Reading a nanobody's interface with ferritin

Our starting design is a nanobody modelled against an Actinomycetes ferritin, with its CDR2 loop lying across the target's helices.

Target: MKMSEDLEVGFGRQITREFGSAMLYRQLAIELELRDLPGMASWMRAHATEELGHADRLIAHLVARGNHPLIGDITVPSIKADNVTELFEIALEAEQEISEAIRELYRLAEEQGDIDSRPTIDWFISEQIEEEDTVGEIVGRLRMVEEDGSGLLRIDAELASSGA

Starting nanobody: QVQLQESGGGLVQAGGSLRLSCAAAGRTSSIRAIGWFRQAPGKEREFVGTMGWYLGATYYADSVKGRFIISRDNAKNTVYLQMNSLKPEDTAVYYCAAKVLSRSRSGEYDYWGQGTQVTVSS

Modelled complex:
């Protein structure tokens, strides 16, 4: 059964946000590469790929329901960061934006009486808890080293080996 | 430090529209989100809406959802609150507020504007 037009628009906006998140992670990877931190940059690129998978999961739900997903305009924000910790704080803030948008999508689906979207939205709710936890941990460790070169290189090496 | 300045308030008849501006200055690179709040006489300040800085995700209070729209001009570091279909109960002092880069999990906003009066007459 097709979802309502309002919910379809809501999902379309979320698909666009997930693609926007992928582009943000790619830009963050560039910023880290320019700072000679290729392990961190690689981690960002892997995470960008995961965000594309998030967009695909939402698209698959709409297509399976006979709806027509539309990808909207994507703007990659200008990244201004004084240090490495701030680059990861930007990633954390973006994850928090996504988490709130997923909660709004949940409320819209409830408002529209759309039960069939519950498994998909529930998956994202759980995924966002993990995303915030993962990025938050990295931010915490970066704050601990306080931009010390040895500490940054250690975290860079760890992130290179862990991948996404 | 971030400085915020609201403008665009005034008197408008019920059913009318008004657009508020929130201009940000100072260390604007640290801004995580801009929120709009309002406070009517004798009431607690209430949340109106917020916009995430990086992905532009918006969230609105139920009382204004569908009538108010937050947008921004990246070139001017300015966030707008477009208020449509205004009602007398929308009368309040409107504040913009900024969250800055922080690991805080609270809904607290770190910097506040001075406020702009919106009055909606019957």
């Amino acid at each position: 059964m097709k979802m309502s037009e309002d919910l379809e628009v809501g999902f379309g906006r979320q698909i666009t946000r997930e693609f926007g998140s992928a582009m943000l992670y790619r830009q963050l990877a560039i910023e880290l590469e320019l700072r000679d931190l290729p392990g961190m940059a690689s981690w960002m690129r892997a995470h960008a790929t995961e965000e594309l998978g998030h967009a695909d999961r939402l698209i698959a739900h709409l297509v399976a329901r006979g709806n027509h997903p539309l990808i909207g305009d994507i703007t990659v924000p200008s990244i201004k960061a004084d240090n490495v910790t701030e680059l990861f704080e930007i990633a954390l803030e973006a994850e928090q934006e996504i988490s709130e948008a997923i909660r709004e999508l949940y409320r819209l689906a409830e408002e529209q009486g759309d039960i069939d979207s519950r498994p998909t939205i529930d998956w994202f709710i759980s995924e966002q808890i993990e995303e915030e936890d993962t990025v938050g941990e990295i931010v915490g460790r970066l704050r601990m080293v306080e931009e010390d070169g040895s500490g940054l290189l250690r975290i860079d090496a760890e992130l290179a080996s862990s991948g996404a | 430090q971030v400085q915020l300045q609201e403008s665009g308030g005034g008197l408008v008849q019920a059913g009318g529209s008004l657009r508020l501006s929130c201009a940000a200055a100072g260390r604007t690179s640290s801004i995580r989100a801009i929120g709009w709040f309002r406070q009517a006489p004798g009431k607690e300040r209430e949340f109106v809406g917020t916009m995430g800085w990086y992905l532009g995700a918006t969230y609105y209070a139920d009382s204004v959802k569908g009538r108010f729209i937050i947008s921004r001009d990246n070139a001017k570091n300015t966030v707008y609150l477009q208020m449509n279909s205004l009602k007398p109960e929308d009368t309040a002092v409107y504040y913009c507020a900024a969250k800055v880069l922080s690991r805080s999990r609270s809904g607290e906003y770190d910097y506040w504007g001075q406020g702009t009066q919106v009055t909606v007459s019957s």

Numbering runs sequentially along each chain, without an antibody scheme. The binder's CDR2 backbone hydrogen-bonds to the target's Glu97, while its Tyr54 and Leu55 rest on largely nonpolar surface nearby. In CDR1, Arg32 forms a salt bridge with the target's Glu93, and CDR3 reaches the target's Glu89 and Arg143.

All structures and binding effects here are computed estimates that only experiments could confirm. Each variant alters the running best, initially the starting design, and is compared with it.

What does Arg103Tyr do to predicted binding? Nothing notable; it holds steady. This CDR3 arginine lies against the target's Arg143, so tyrosine would remove a pairing of like charges. But the variant cannot be placed reliably, leaving the result unexplained, and we keep arginine.

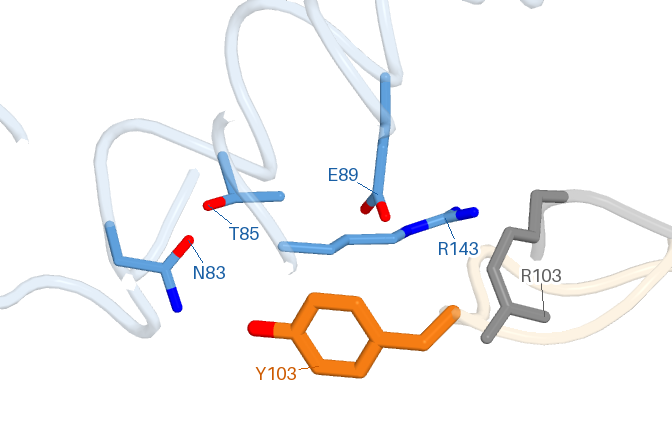
Arg103Tyr laid onto the earlier pose near Glu89 and Arg143, with the old side chain gray, the new one orange and target residues blue. Only one of the repeated predictions is pictured each time, with dashes for its possible hydrogen bonds; the discussion ignores those that don't recur across predictions.

Up, down or flat: where does Tyr54Thr send predicted binding? Down. The CDR2 tyrosine touches the target's Pro77, Ile90 and Glu93. The variant's pose is uncertain, but threonine is probably too short to cover that surface. Tyrosine stays.

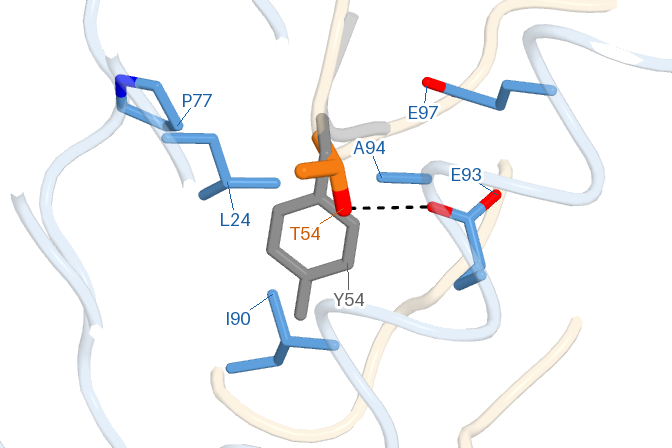
Tyr54Thr with the target's Leu24, Pro77, Ile90 and Glu93.

Does Ser29Gly impair binding? No; predicted binding is left intact. In CDR1, serine rests against the target's Lys80, which glycine only grazes. Meanwhile CDR2 gains contact with the target's Leu24 and Gly20, but loses contact with Glu93 and the backbone hydrogen bond from its Trp53 to Glu97. These shifts may cancel, and we keep serine.

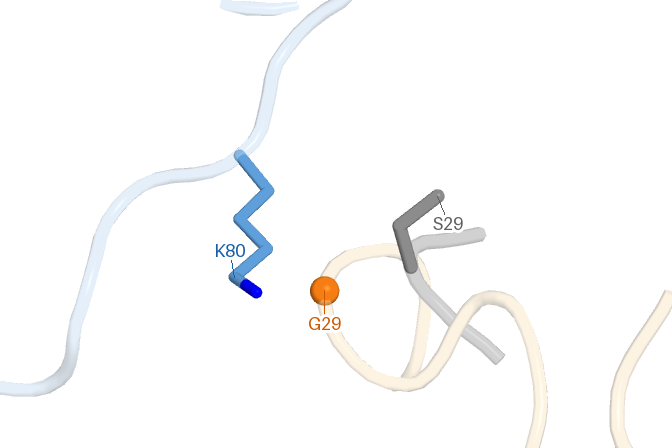
Ser29Gly beside the target's Lys80.

Is Gly52Ser predicted to strengthen or weaken binding? To weaken it. This CDR2 glycine just brushes the target's Glu97. No dependable pose emerges with serine, though a side chain could plausibly crowd the loop or restrict its shape. Glycine remains.

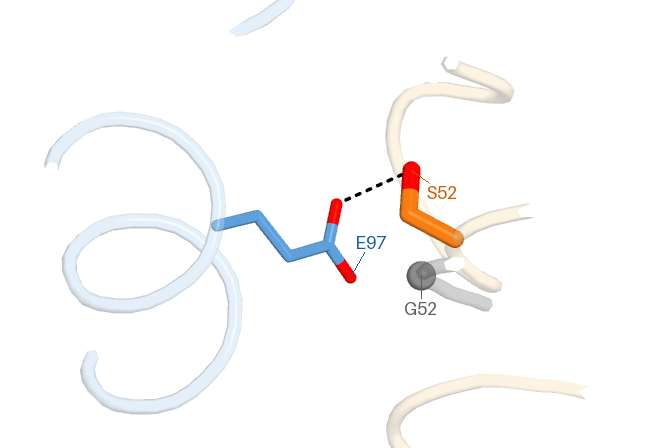
Gly52Ser beside the target's Glu97.

How do Ile34Val and Ala57Leu together affect recognition of the target? Predicted recognition suffers. Ile34 in CDR1 has no steady target contact, and Ala57 in CDR2 only skims the target's Arg17, Glu97 and Ala101. With the pose unresolved and both substitutions made at once, we cannot assign blame. Neither is kept.

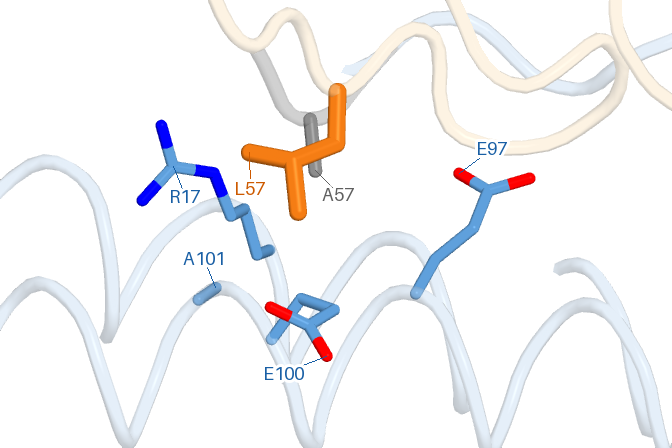
Ala57Leu with the target's Arg17, Glu97, Glu100 and Ala101.

What does Tyr59Trp do to binding? Very little, by prediction. The CDR2 tyrosine leans on the target's Glu104, and tryptophan reaches Glu97 and Glu100 as well. Wider contact alone apparently earns nothing here, so tyrosine stays.

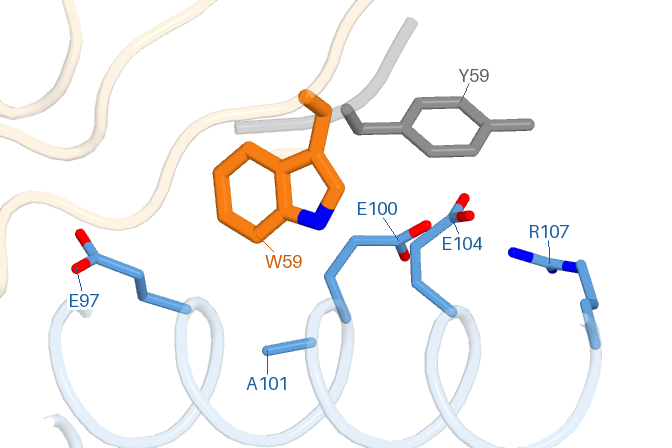
Tyr59Trp with the target's Glu97, Glu100 and Glu104.

Does predicted binding go up, down or stay flat with Leu55Asn? Down. Leucine nestles among the target's Ser21, Ala94, Glu97 and Ile98. The variant has no trustworthy pose, but a polar amide would likely give up water here with little in return. We retain leucine.

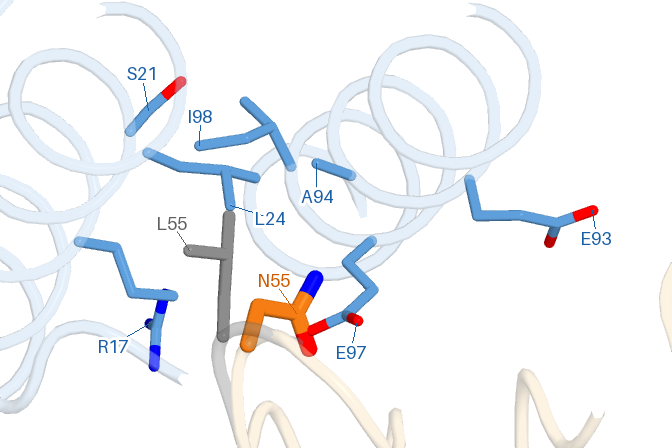
Leu55Asn laid onto the earlier pose among the target's Ser21, Ala94, Glu97 and Ile98.

Does Tyr59Phe impair binding? No, it is predicted to improve it. Without the hydroxyl, the ring keeps the target's Glu104 and adds Glu100 and Ala101, while the binder's Tyr54 trades the target's Glu93 for Leu24. Since tryptophan brought no gain, a compact, wholly nonpolar ring may sit best along this helix. This variant becomes the running best.

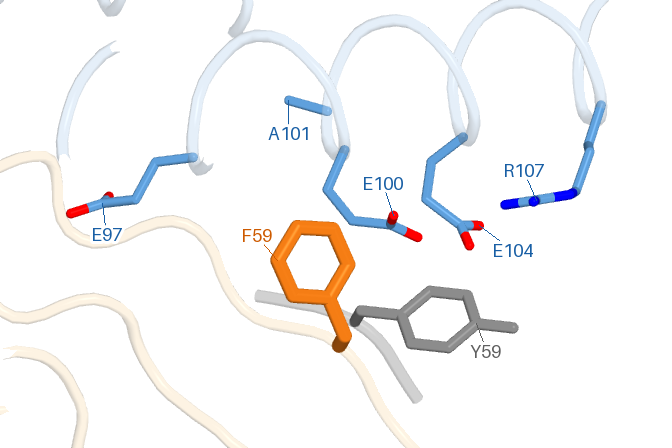
Tyr59Phe with the target's Glu100, Ala101 and Glu104.

Should we expect Leu55Ile to strengthen or weaken binding? It is predicted to strengthen it. In the running best, leucine also touches the target's Gly20. Isoleucine exchanges that for Arg17, keeping Ser21, Ala94, Ile98 and both the contact and the backbone hydrogen bond with Glu97. It is similarly greasy but branches nearer the backbone, which may fit this hollow better. We carry it forward.

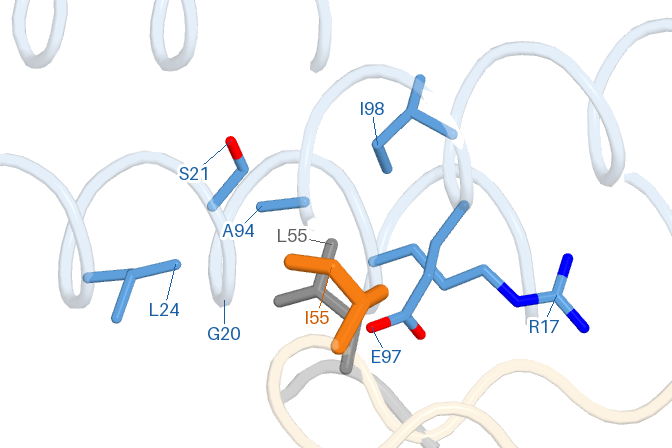
Leu55Ile with the target's Arg17, Gly20, Ser21, Ala94 and Ile98.

What happens to recognition with Ser29Phe? It is predicted to suffer. Phenylalanine keeps serine's contact with the target's Lys80 and adds Asp82. The contacts alone do not explain the loss, although a bulky nonpolar ring may be a poor neighbour for these charged loop residues. Serine stays.

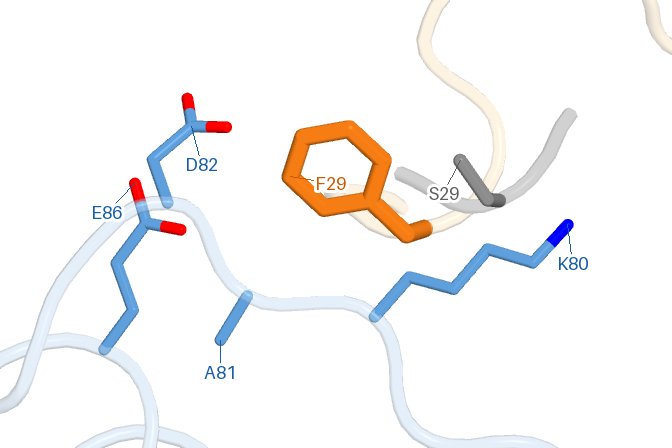
Ser29Phe beside the target's Lys80 and Asp82.

What does Leu101Arg do to predicted binding? It strengthens it. This CDR3 leucine lies against the target's Glu86 and Glu89, unable to answer their charge. Arginine lies along Glu89 and Glu93 and forms salt bridges with both, which probably accounts for the gain. It joins the running best.

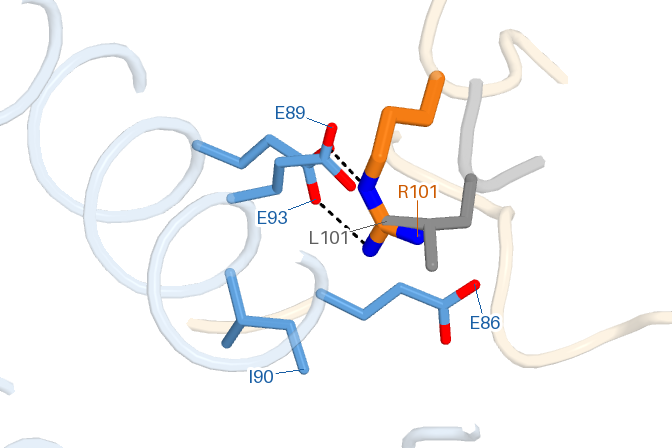
Leu101Arg with the target's Glu86, Glu89 and Glu93.

Up, down or flat for Ile55Met? Down, the prediction says. Methionine keeps isoleucine's partners and adds the target's Gly20, but the binder's Ala57 loses the backbone hydrogen bond it now makes to Glu97. The longer, more flexible chain may unsettle the loop. We keep isoleucine.

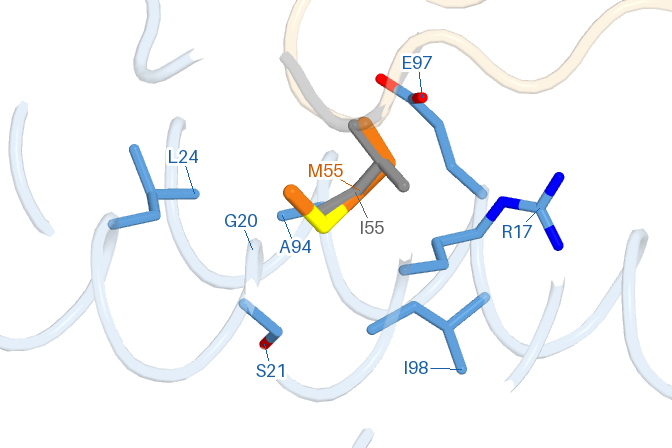
Ile55Met with the target's Arg17, Gly20, Ser21 and Glu97.

Does Tyr54Ser impair binding? Yes, predicted binding falls sharply. Tyrosine now spans the target's Leu24, Pro77 and Ile90. The serine variant cannot be positioned with confidence, but as with threonine, a small polar group presumably leaves this nonpolar patch uncovered. Tyrosine remains.

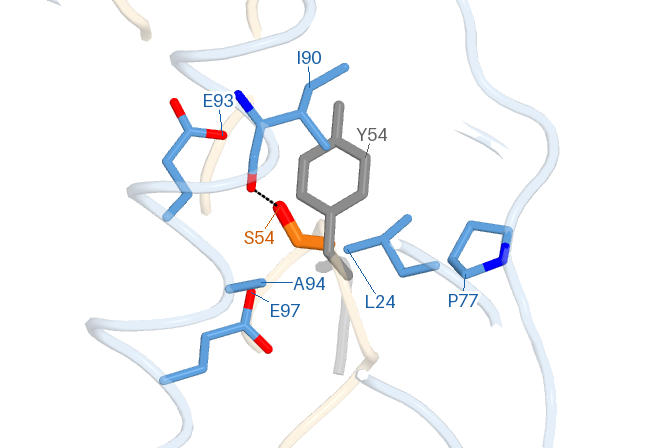
Tyr54Ser with the target's Leu24, Pro77 and Ile90.

Are Tyr54Trp and Ala57Val together predicted to strengthen or weaken binding? To strengthen it. Tryptophan keeps the target's Leu24, Pro77 and Ile90, adds Ala94 and hydrogen-bonds to Glu93. Valine extends alanine's contact with the target's Arg17 to Glu97 and Ala101, though the binder's Phe59 lets go of Ala101. Both positions keep their backbone hydrogen bonds to Glu97. Fuller coverage may explain the gain, but we cannot credit either substitution alone. Both go forward.

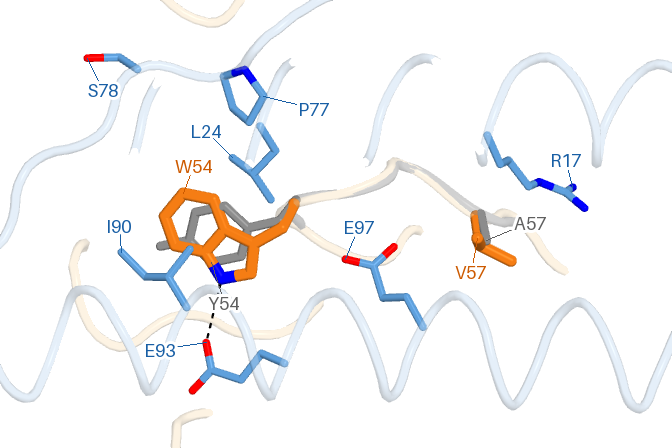
Tyr54Trp and Ala57Val with the target's Arg17, Leu24, Pro77, Ile90, Glu93 and Glu97.

How does Arg101Lys affect recognition? Predicted recognition suffers greatly. Lysine keeps the salt bridge to the target's Glu89, but loses the one to Glu93 and no longer lies snugly against either. Positive charge alone seems insufficient: arginine's broad, flat guanidinium can span glutamates in a way lysine's amine may not. Arginine stays.

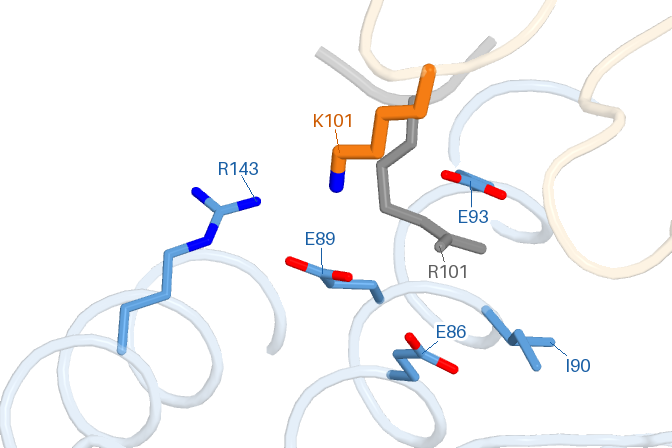
Arg101Lys with the target's Glu89 and Glu93.

What does Gly52Thr do to predicted binding? It weakens it. Where glycine hardly meets the target's Glu97, threonine presses against it and forms a hydrogen bond. Yet the binder's Trp53, Gly56 and Val57 all lose their backbone hydrogen bonds to that glutamate. The side chain appears to displace a better arrangement, which could also explain serine's result. We keep glycine.

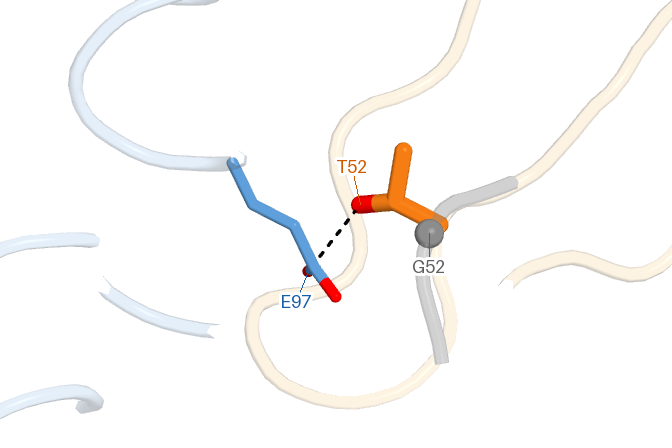
Gly52Thr beside the target's Glu97.

The best design overall therefore carries Tyr54Trp, Leu55Ile, Ala57Val, Tyr59Phe and Leu101Arg. It is predicted to bind far better than the start, with a confidently modelled interface.

Final nanobody: QVQLQESGGGLVQAGGSLRLSCAAAGRTSSIRAIGWFRQAPGKEREFVGTMGWWIGVTFYADSVKGRFIISRDNAKNTVYLQMNSLKPEDTAVYYCAAKVRSRSRSGEYDYWGQGTQVTVSS

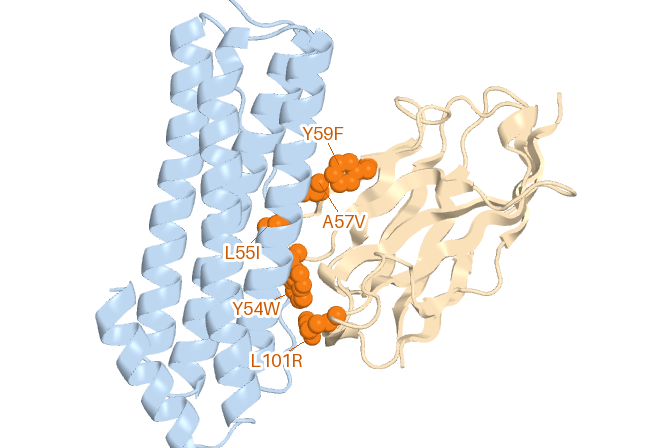
The final complex, with the target pale blue, the binder pale orange and side chains that differ from the start as orange spheres.

So what does this ferritin want from a binder? The predictions favor a CDR2 backbone that cradles the target's Glu97, with glycine at binder position 52 leaving it room. They favor a large aromatic at 54 over the target's Leu24, Pro77 and Ile90, and isoleucine at 55 against its Ala94 and Ile98. Valine at 57 has support only alongside Trp54. Phenylalanine is preferred at 59, by the target's Glu100 and Glu104, and arginine at 101, bridging its Glu89 and Glu93. Around this core, the binder's Arg27 pairs with the target's Asp82 and Glu86, its Arg32 hydrogen-bonds to Gln96, and its framework Arg72 and Asn74 meet Pro77, though none of these was varied.

The predictions argue against serine or threonine at binder positions 52 and 54, asparagine or methionine at 55, a bulky ring at 29, and lysine in place of arginine at 101. Above all, they favor added contact only where it suits the surface and spares the backbone's hold on the target's Glu97.